# Designing a minibinder for a DUF1850 protein

The target is a DUF1850 domain-containing protein from Alphaproteobacteria. Its site combines strands rich in aromatic residues with neighboring loops.

Target sequence: MSLCILAAGKTVTLSVAAFTLSWTHSVERTRWQEDWKVTSSGLRVVEARIEGSGAGMEPPEGAVLKEGWWSYAPDVGPQRRVVLAASGATSDGWTLCTVQGCRELGRTAGGPIVLEPCRPDGTSQPR

Starting binder, 77 residues: MSEEKIFERVKKFLEENGFDVSKVKPGSERYKKILELIEKYKNDPKGFAEVLMGFLSKKHSFSAAHFAGAIAELFKD

Computed backbone of the complex, before any changes:
């Protein structure tokens, strides 16, 4: 399985089956993390974690507080693609980490960033 | 896209995600709050999603990345 990242008219291909998205909450300045899998049915989020401030966001029912993080399984089915909202003006971008390393996405102004499973030949679908 | 169209899309999105929109009427506190948020975050859909998740978090086990993407779509023509 391969992950395709489409940004600024370019495509980056990563030979990975899993990735972690993270970002810093704009108001609380706490971290939010999500573990995703690349599957034949699309991108699947398997776990979300919110750093342990309850003040800015109430955790979902069933979330478990462990070692300073609220953890839960998002109730979202597989996604053909995930569009990362890119705001270049005032907030941190997204950090995407895999076994191959981490990269920052969306720190500067630009068009949307799209994540999707690559085609079987390792290329992305045209929009 | 006009702010009126964006407002109605946001209102519908909130309703679909379990927020009680029955008190969102012109002149109401909730109406004014939504307008303020739209203006404040019109160029920051990730930030808007963060605020809206705070309103909705108890009712949904959502993905922030998926939610933020859905919010960004509200501003597209």

All structures and binding effects here are predicted rather than measured. Each step changes the working design, meaning the best binder so far, and is judged against it.

1. Binder S63 hydrogen-bonds to target E34 and touches P74, while binder A64 meets target W23, W32 and E34. Is the S63→T, A64→I variant worse at binding than the starting design? Yes, it is predicted to be far worse. No reliable pose emerges, perhaps because branched side chains crowd the approach to E34.

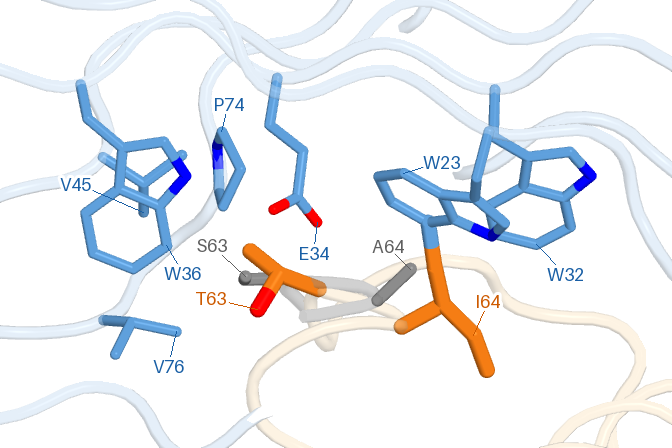
S63→T and A64→I, with old side chains gray, new ones orange, and target residues including W23, W32 and E34 blue. Here and below, any dashes link polar atoms that lie close in one sampled model; the discussion ignores those that don't recur across predictions.

2. Binder S61 touches target Y72 and P74 and shares a backbone hydrogen bond with D75. Binder H66 touches target V76 and hydrogen-bonds to Q79. Does S61→D with H66→R improve binding? No, predicted binding is much worse. The binder has no dependable placement, and either new charge could be responsible.

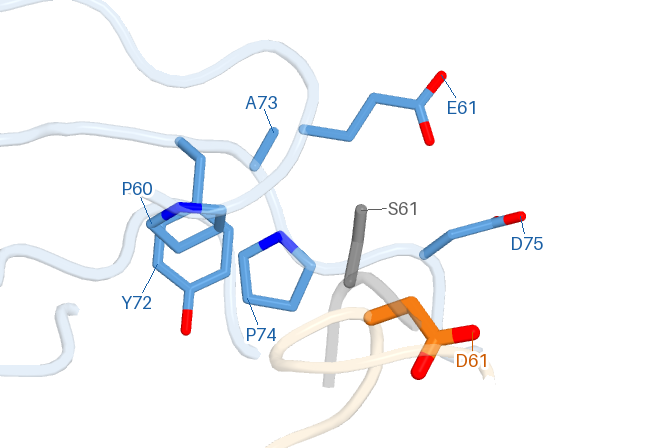
S61→D beside target Y72, P74 and D75.

3. Binder E50 rests against target H25 and hydrogen-bonds to S26, while binder S57 has no steady partner. Say we introduce E50→H and S57→Y: gain, loss, or no real change? A large predicted loss. The pose becomes uncertain, possibly through disturbed bonds to S26, though tyrosine's bulk could also matter.

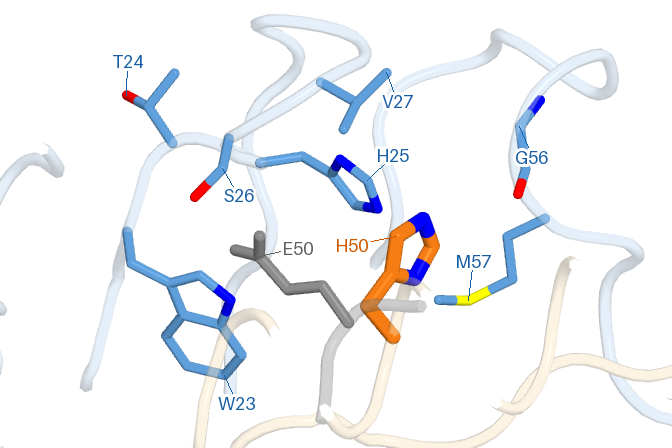
E50→H, laid onto the earlier design's pose, near target H25 and S26.

4. Binder A64 lies against target W23 and W32, and its backbone hydrogen-bonds to E34. Does A64→G damage the interface? No, it is predicted to benefit binding, and is kept. Glycine gives up the tryptophan contacts but retains the bond, while binder E50 and V51 gain contacts with target W23 and V27, respectively. Removing the methyl group may let the binder settle closer.

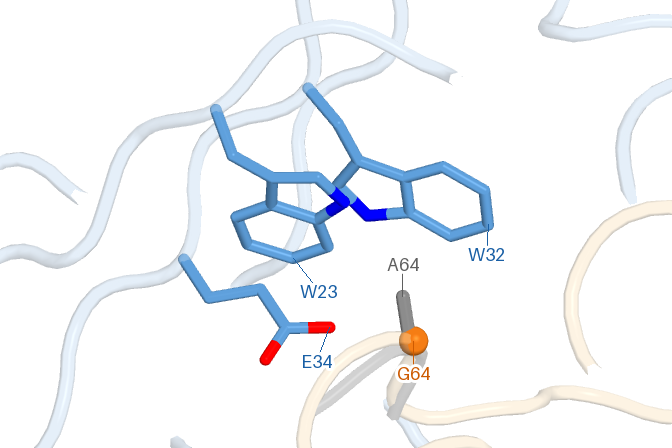
A64→G beside target W23, W32 and E34.

5. In a binder loop, H60 grazes target P60, and S61 meets target P60, Y72, P74 and D75. Is the H60→K, S61→P variant worse at binding than the working design? No, it is predicted to be better, and both changes stay. Binder K60 reaches target D75, P61 keeps the Y72, P74 and D75 contacts, and binder F62 gains target W32. Lysine may suit the acidic neighbor, or proline may stiffen the loop.

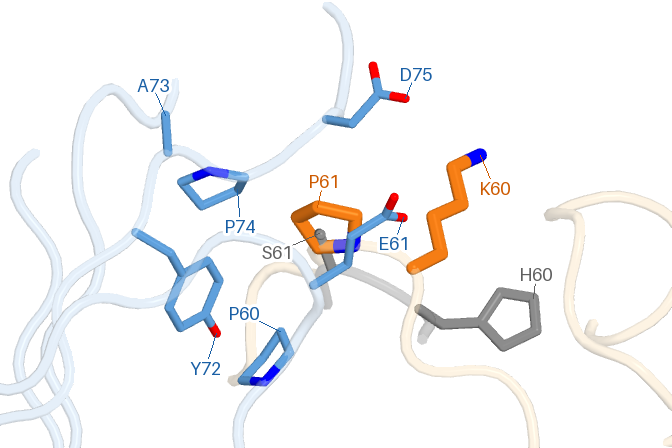
H60→K and S61→P near target P60, Y72, P74 and D75.

6. A68, in binder helix 4, only brushes target A85. Does A68→I improve binding? Yes, in the prediction, and it carries forward. Isoleucine nestles against target W23 and W94, probably covering hydrophobic surface that alanine cannot reach.

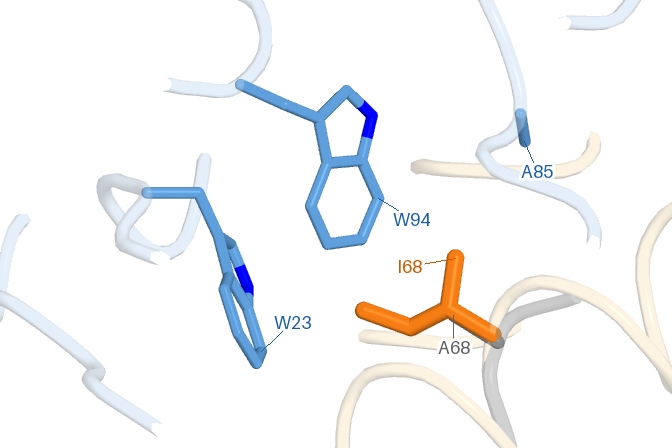
A68→I with target W23, A85 and W94.

7. Binder K59 skims target E61, while binder A65 touches target W23 and W94 and bonds to E34 through its backbone. Say we make K59→N and A65→N: gain, loss, or no real change? A large computed loss, with no trustworthy pose. A polar amide may fit poorly between tryptophans, although neither change is tested alone.

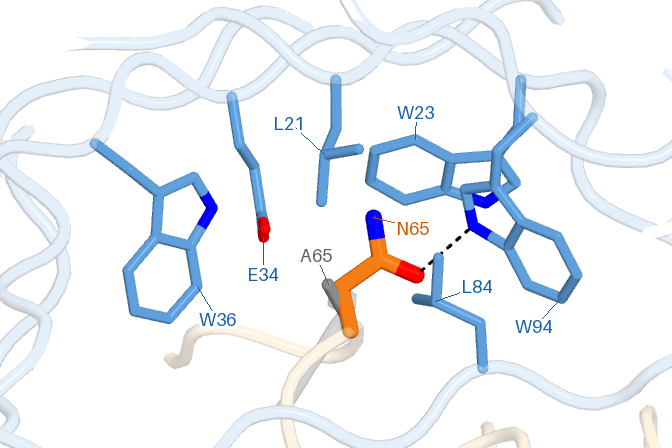
A65→N among target W23, E34, W36 and W94.

8. H66, in binder helix 4, touches target V76 and hydrogen-bonds to Q79. Can you tell whether H66→I damages the interface? Yes, predicted binding suffers. Isoleucine touches both residues and adds target W36, but loses the hydrogen bond, which may be worth more than the extra packing.

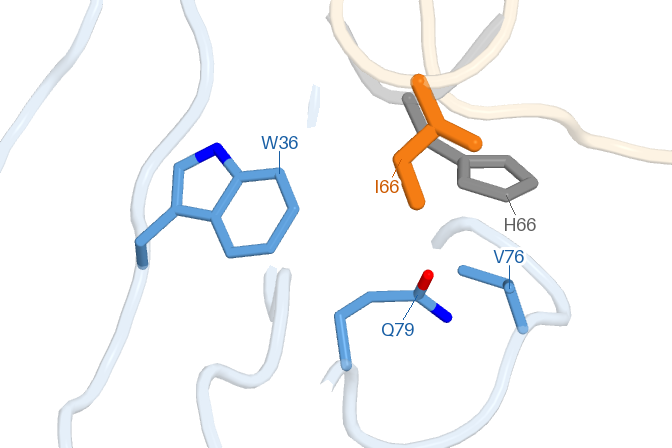
H66→I near target W36, V76 and Q79.

9. V24 sits in a binder loop with no lasting target contact. Is the V24→L variant worse at binding? No, it is predicted to be about equivalent, and valine stays. Leucine also finds no partner, which probably explains the result.

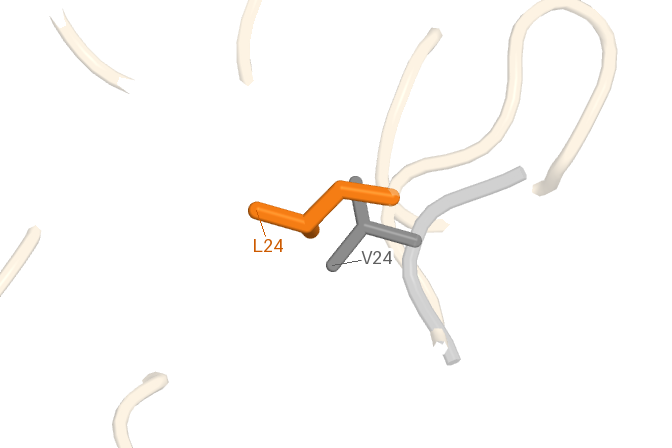
V24→L, with no target residue close enough to draw.

10. Binder K59 grazes target E61, while binder P61 touches target Y72 and bonds to the D75 backbone. Does K59→A with P61→V improve binding? No, it makes predicted binding worse. Valine keeps the bond but trades target Y72 for P60, A59 has no steady contact, and binder K60 loses target D75. A looser loop or the missing positive charge could be the cause.

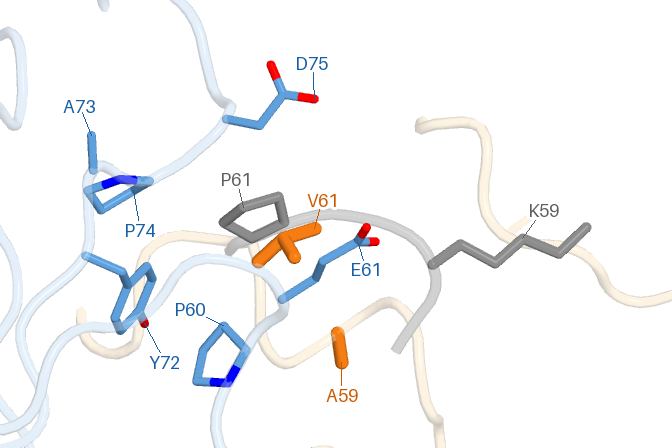
K59→A and P61→V near target P60, E61, Y72 and D75.

11. Binder A65 meets target W23, W94 and E34, and binder E73 leans on target V83. Say we introduce A65→I and E73→I: gain, loss, or no real change? A predicted loss. I65 adds target L21, W36 and L84, but I73 scarcely reaches V83, and the losses elsewhere include binder H66's bond to target Q79. Bulk at position 65 may displace its neighbors, though the change at 73 could also contribute.

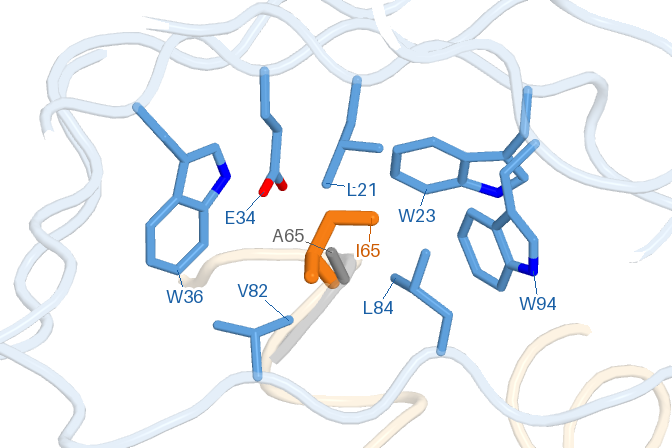
A65→I among target L21, W23, W36, L84 and W94.

12. E29, in binder helix 2, has no steady target contact, and M53, in helix 3, touches target W32. Does E29→P with M53→I damage the interface? No, binding is expected to benefit, and both are kept. I53 contacts target W32 and M57, binder F62 gains target P60, and P29 stays off the interface. Isoleucine may fit this hydrophobic patch better, but an indirect effect of proline remains possible.

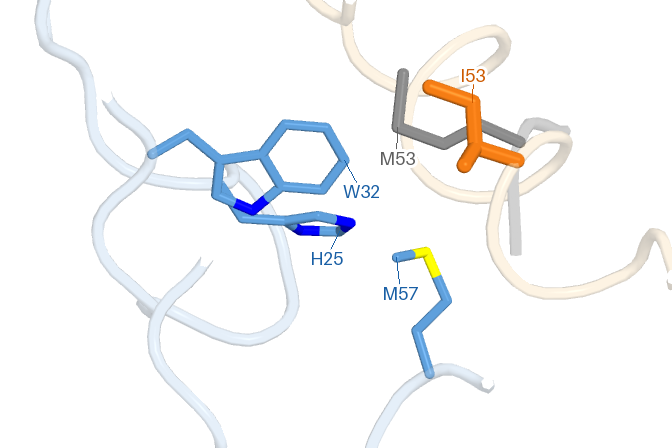
M53→I beside target H25, W32 and M57.

13. Binder V51 touches target V27, and binder S63 hydrogen-bonds to target E34. Is the V51→W, S63→F variant worse at binding than the working design? Yes, it is modelled as far worse, with no convincing bound arrangement. Phenylalanine lacks serine's hydroxyl, and either large ring might obstruct the fit.

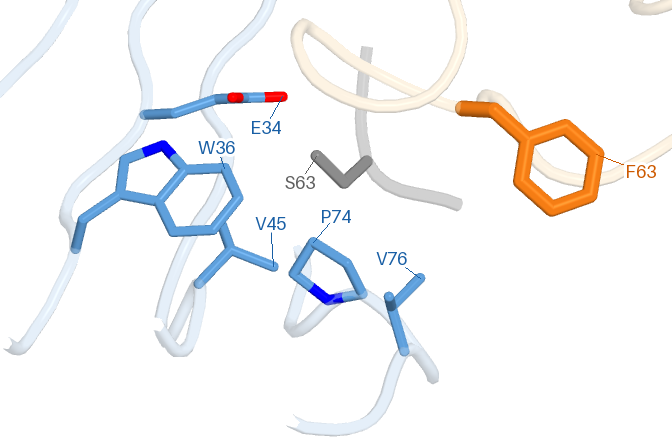
S63→F near target E34, W36, V45 and P74.

14. In binder helix 3, E50 hydrogen-bonds to target H25 and S26, and G54 lightly touches target M57. Does E50→H with G54→V improve binding? No, predicted binding is much worse. Histidine preserves glutamate's contacts and valine merely brushes target H25, E28 and G56, so the contacts do not explain the drop. Step 3 shares E50→H, but neither step isolates it.

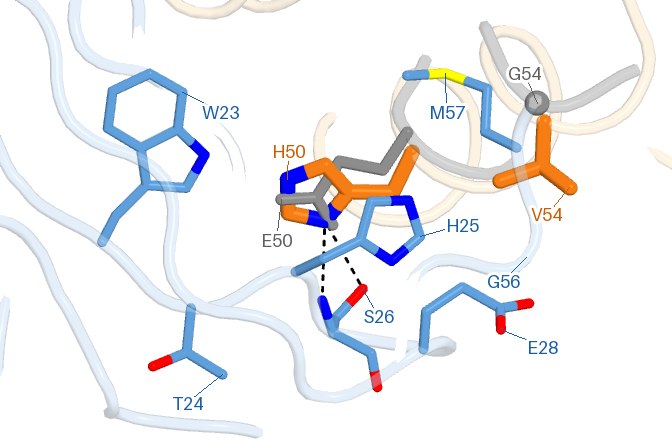
E50→H and G54→V near target H25, S26, E28 and M57.

15. Binder H66 packs against target V76 and Q79, bonding to the latter, and binder E73 touches target V83. Say we make H66→N and E73→W: gain, loss, or no real change? A predicted loss. Asparagine keeps the bond without the packing, and tryptophan finds no steady partner. Together with step 8, this suggests that position 66 needs both interactions, though losing V83 may also count.

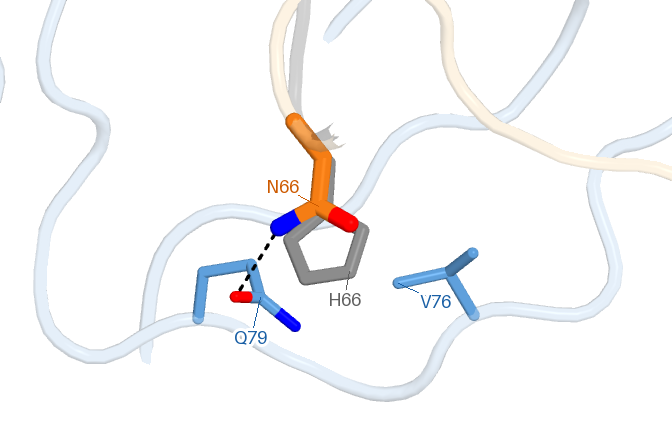
H66→N beside target V76 and Q79.

16. Neither binder V24, in a loop, nor G47, in helix 3, holds a target contact. Can you tell whether V24→L with G47→V damages the interface? It is predicted to benefit binding instead, and both changes stay. V47 grazes target S26, V27 and S87, while binder D44 gains hydrogen bonds to target S87 and the A89 backbone. L24 remains without a partner and makes little difference alone in step 9, so valine is the likelier contributor, perhaps by steadying the helix.

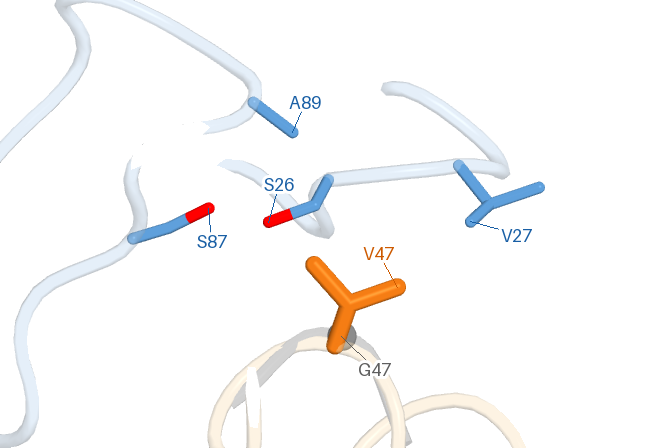
G47→V near target S26, V27, S87 and A89.

The design from step 16 is the best overall, with predicted binding far better than at the start. It carries V24→L, E29→P, G47→V, M53→I, H60→K, S61→P, A64→G and A68→I.

Final sequence: MSEEKIFERVKKFLEENGFDVSKLKPGSPRYKKILELIEKYKNDPKVFAEVLIGFLSKKKPFSGAHFIGAIAELFKD

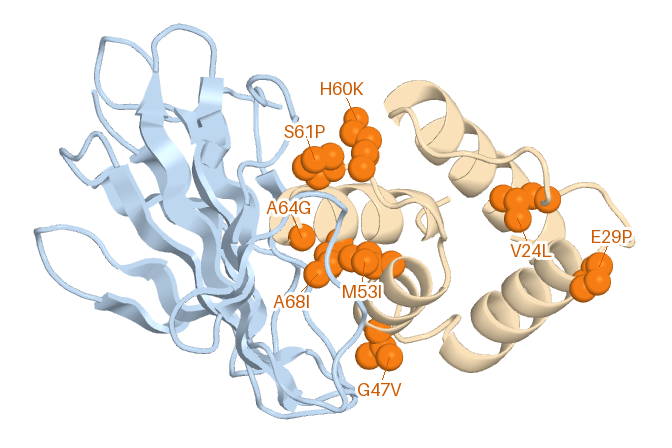
The final complex, with the target pale blue, the binder pale orange and side chains that differ from the start as orange spheres.

For this target, the predictions favor small binder residues at S63, G64 and A65, all hydrogen-bonding to target E34. Around them they favor hydrophobic side chains: I68 against target W23 and W94, I53 and F62 against target W32 and M57, and P61 against target Y72 and P74. Polar groups complete the modelled interface, with binder D44 bonding to target S87, K46 and E50 to target S26, and H66 to target Q79.

The predictions argue against enlarging binder positions 63 to 65 or replacing E50, although that evidence comes from paired changes. They also disfavor trading H66's hydrogen bond for extra hydrophobic contact.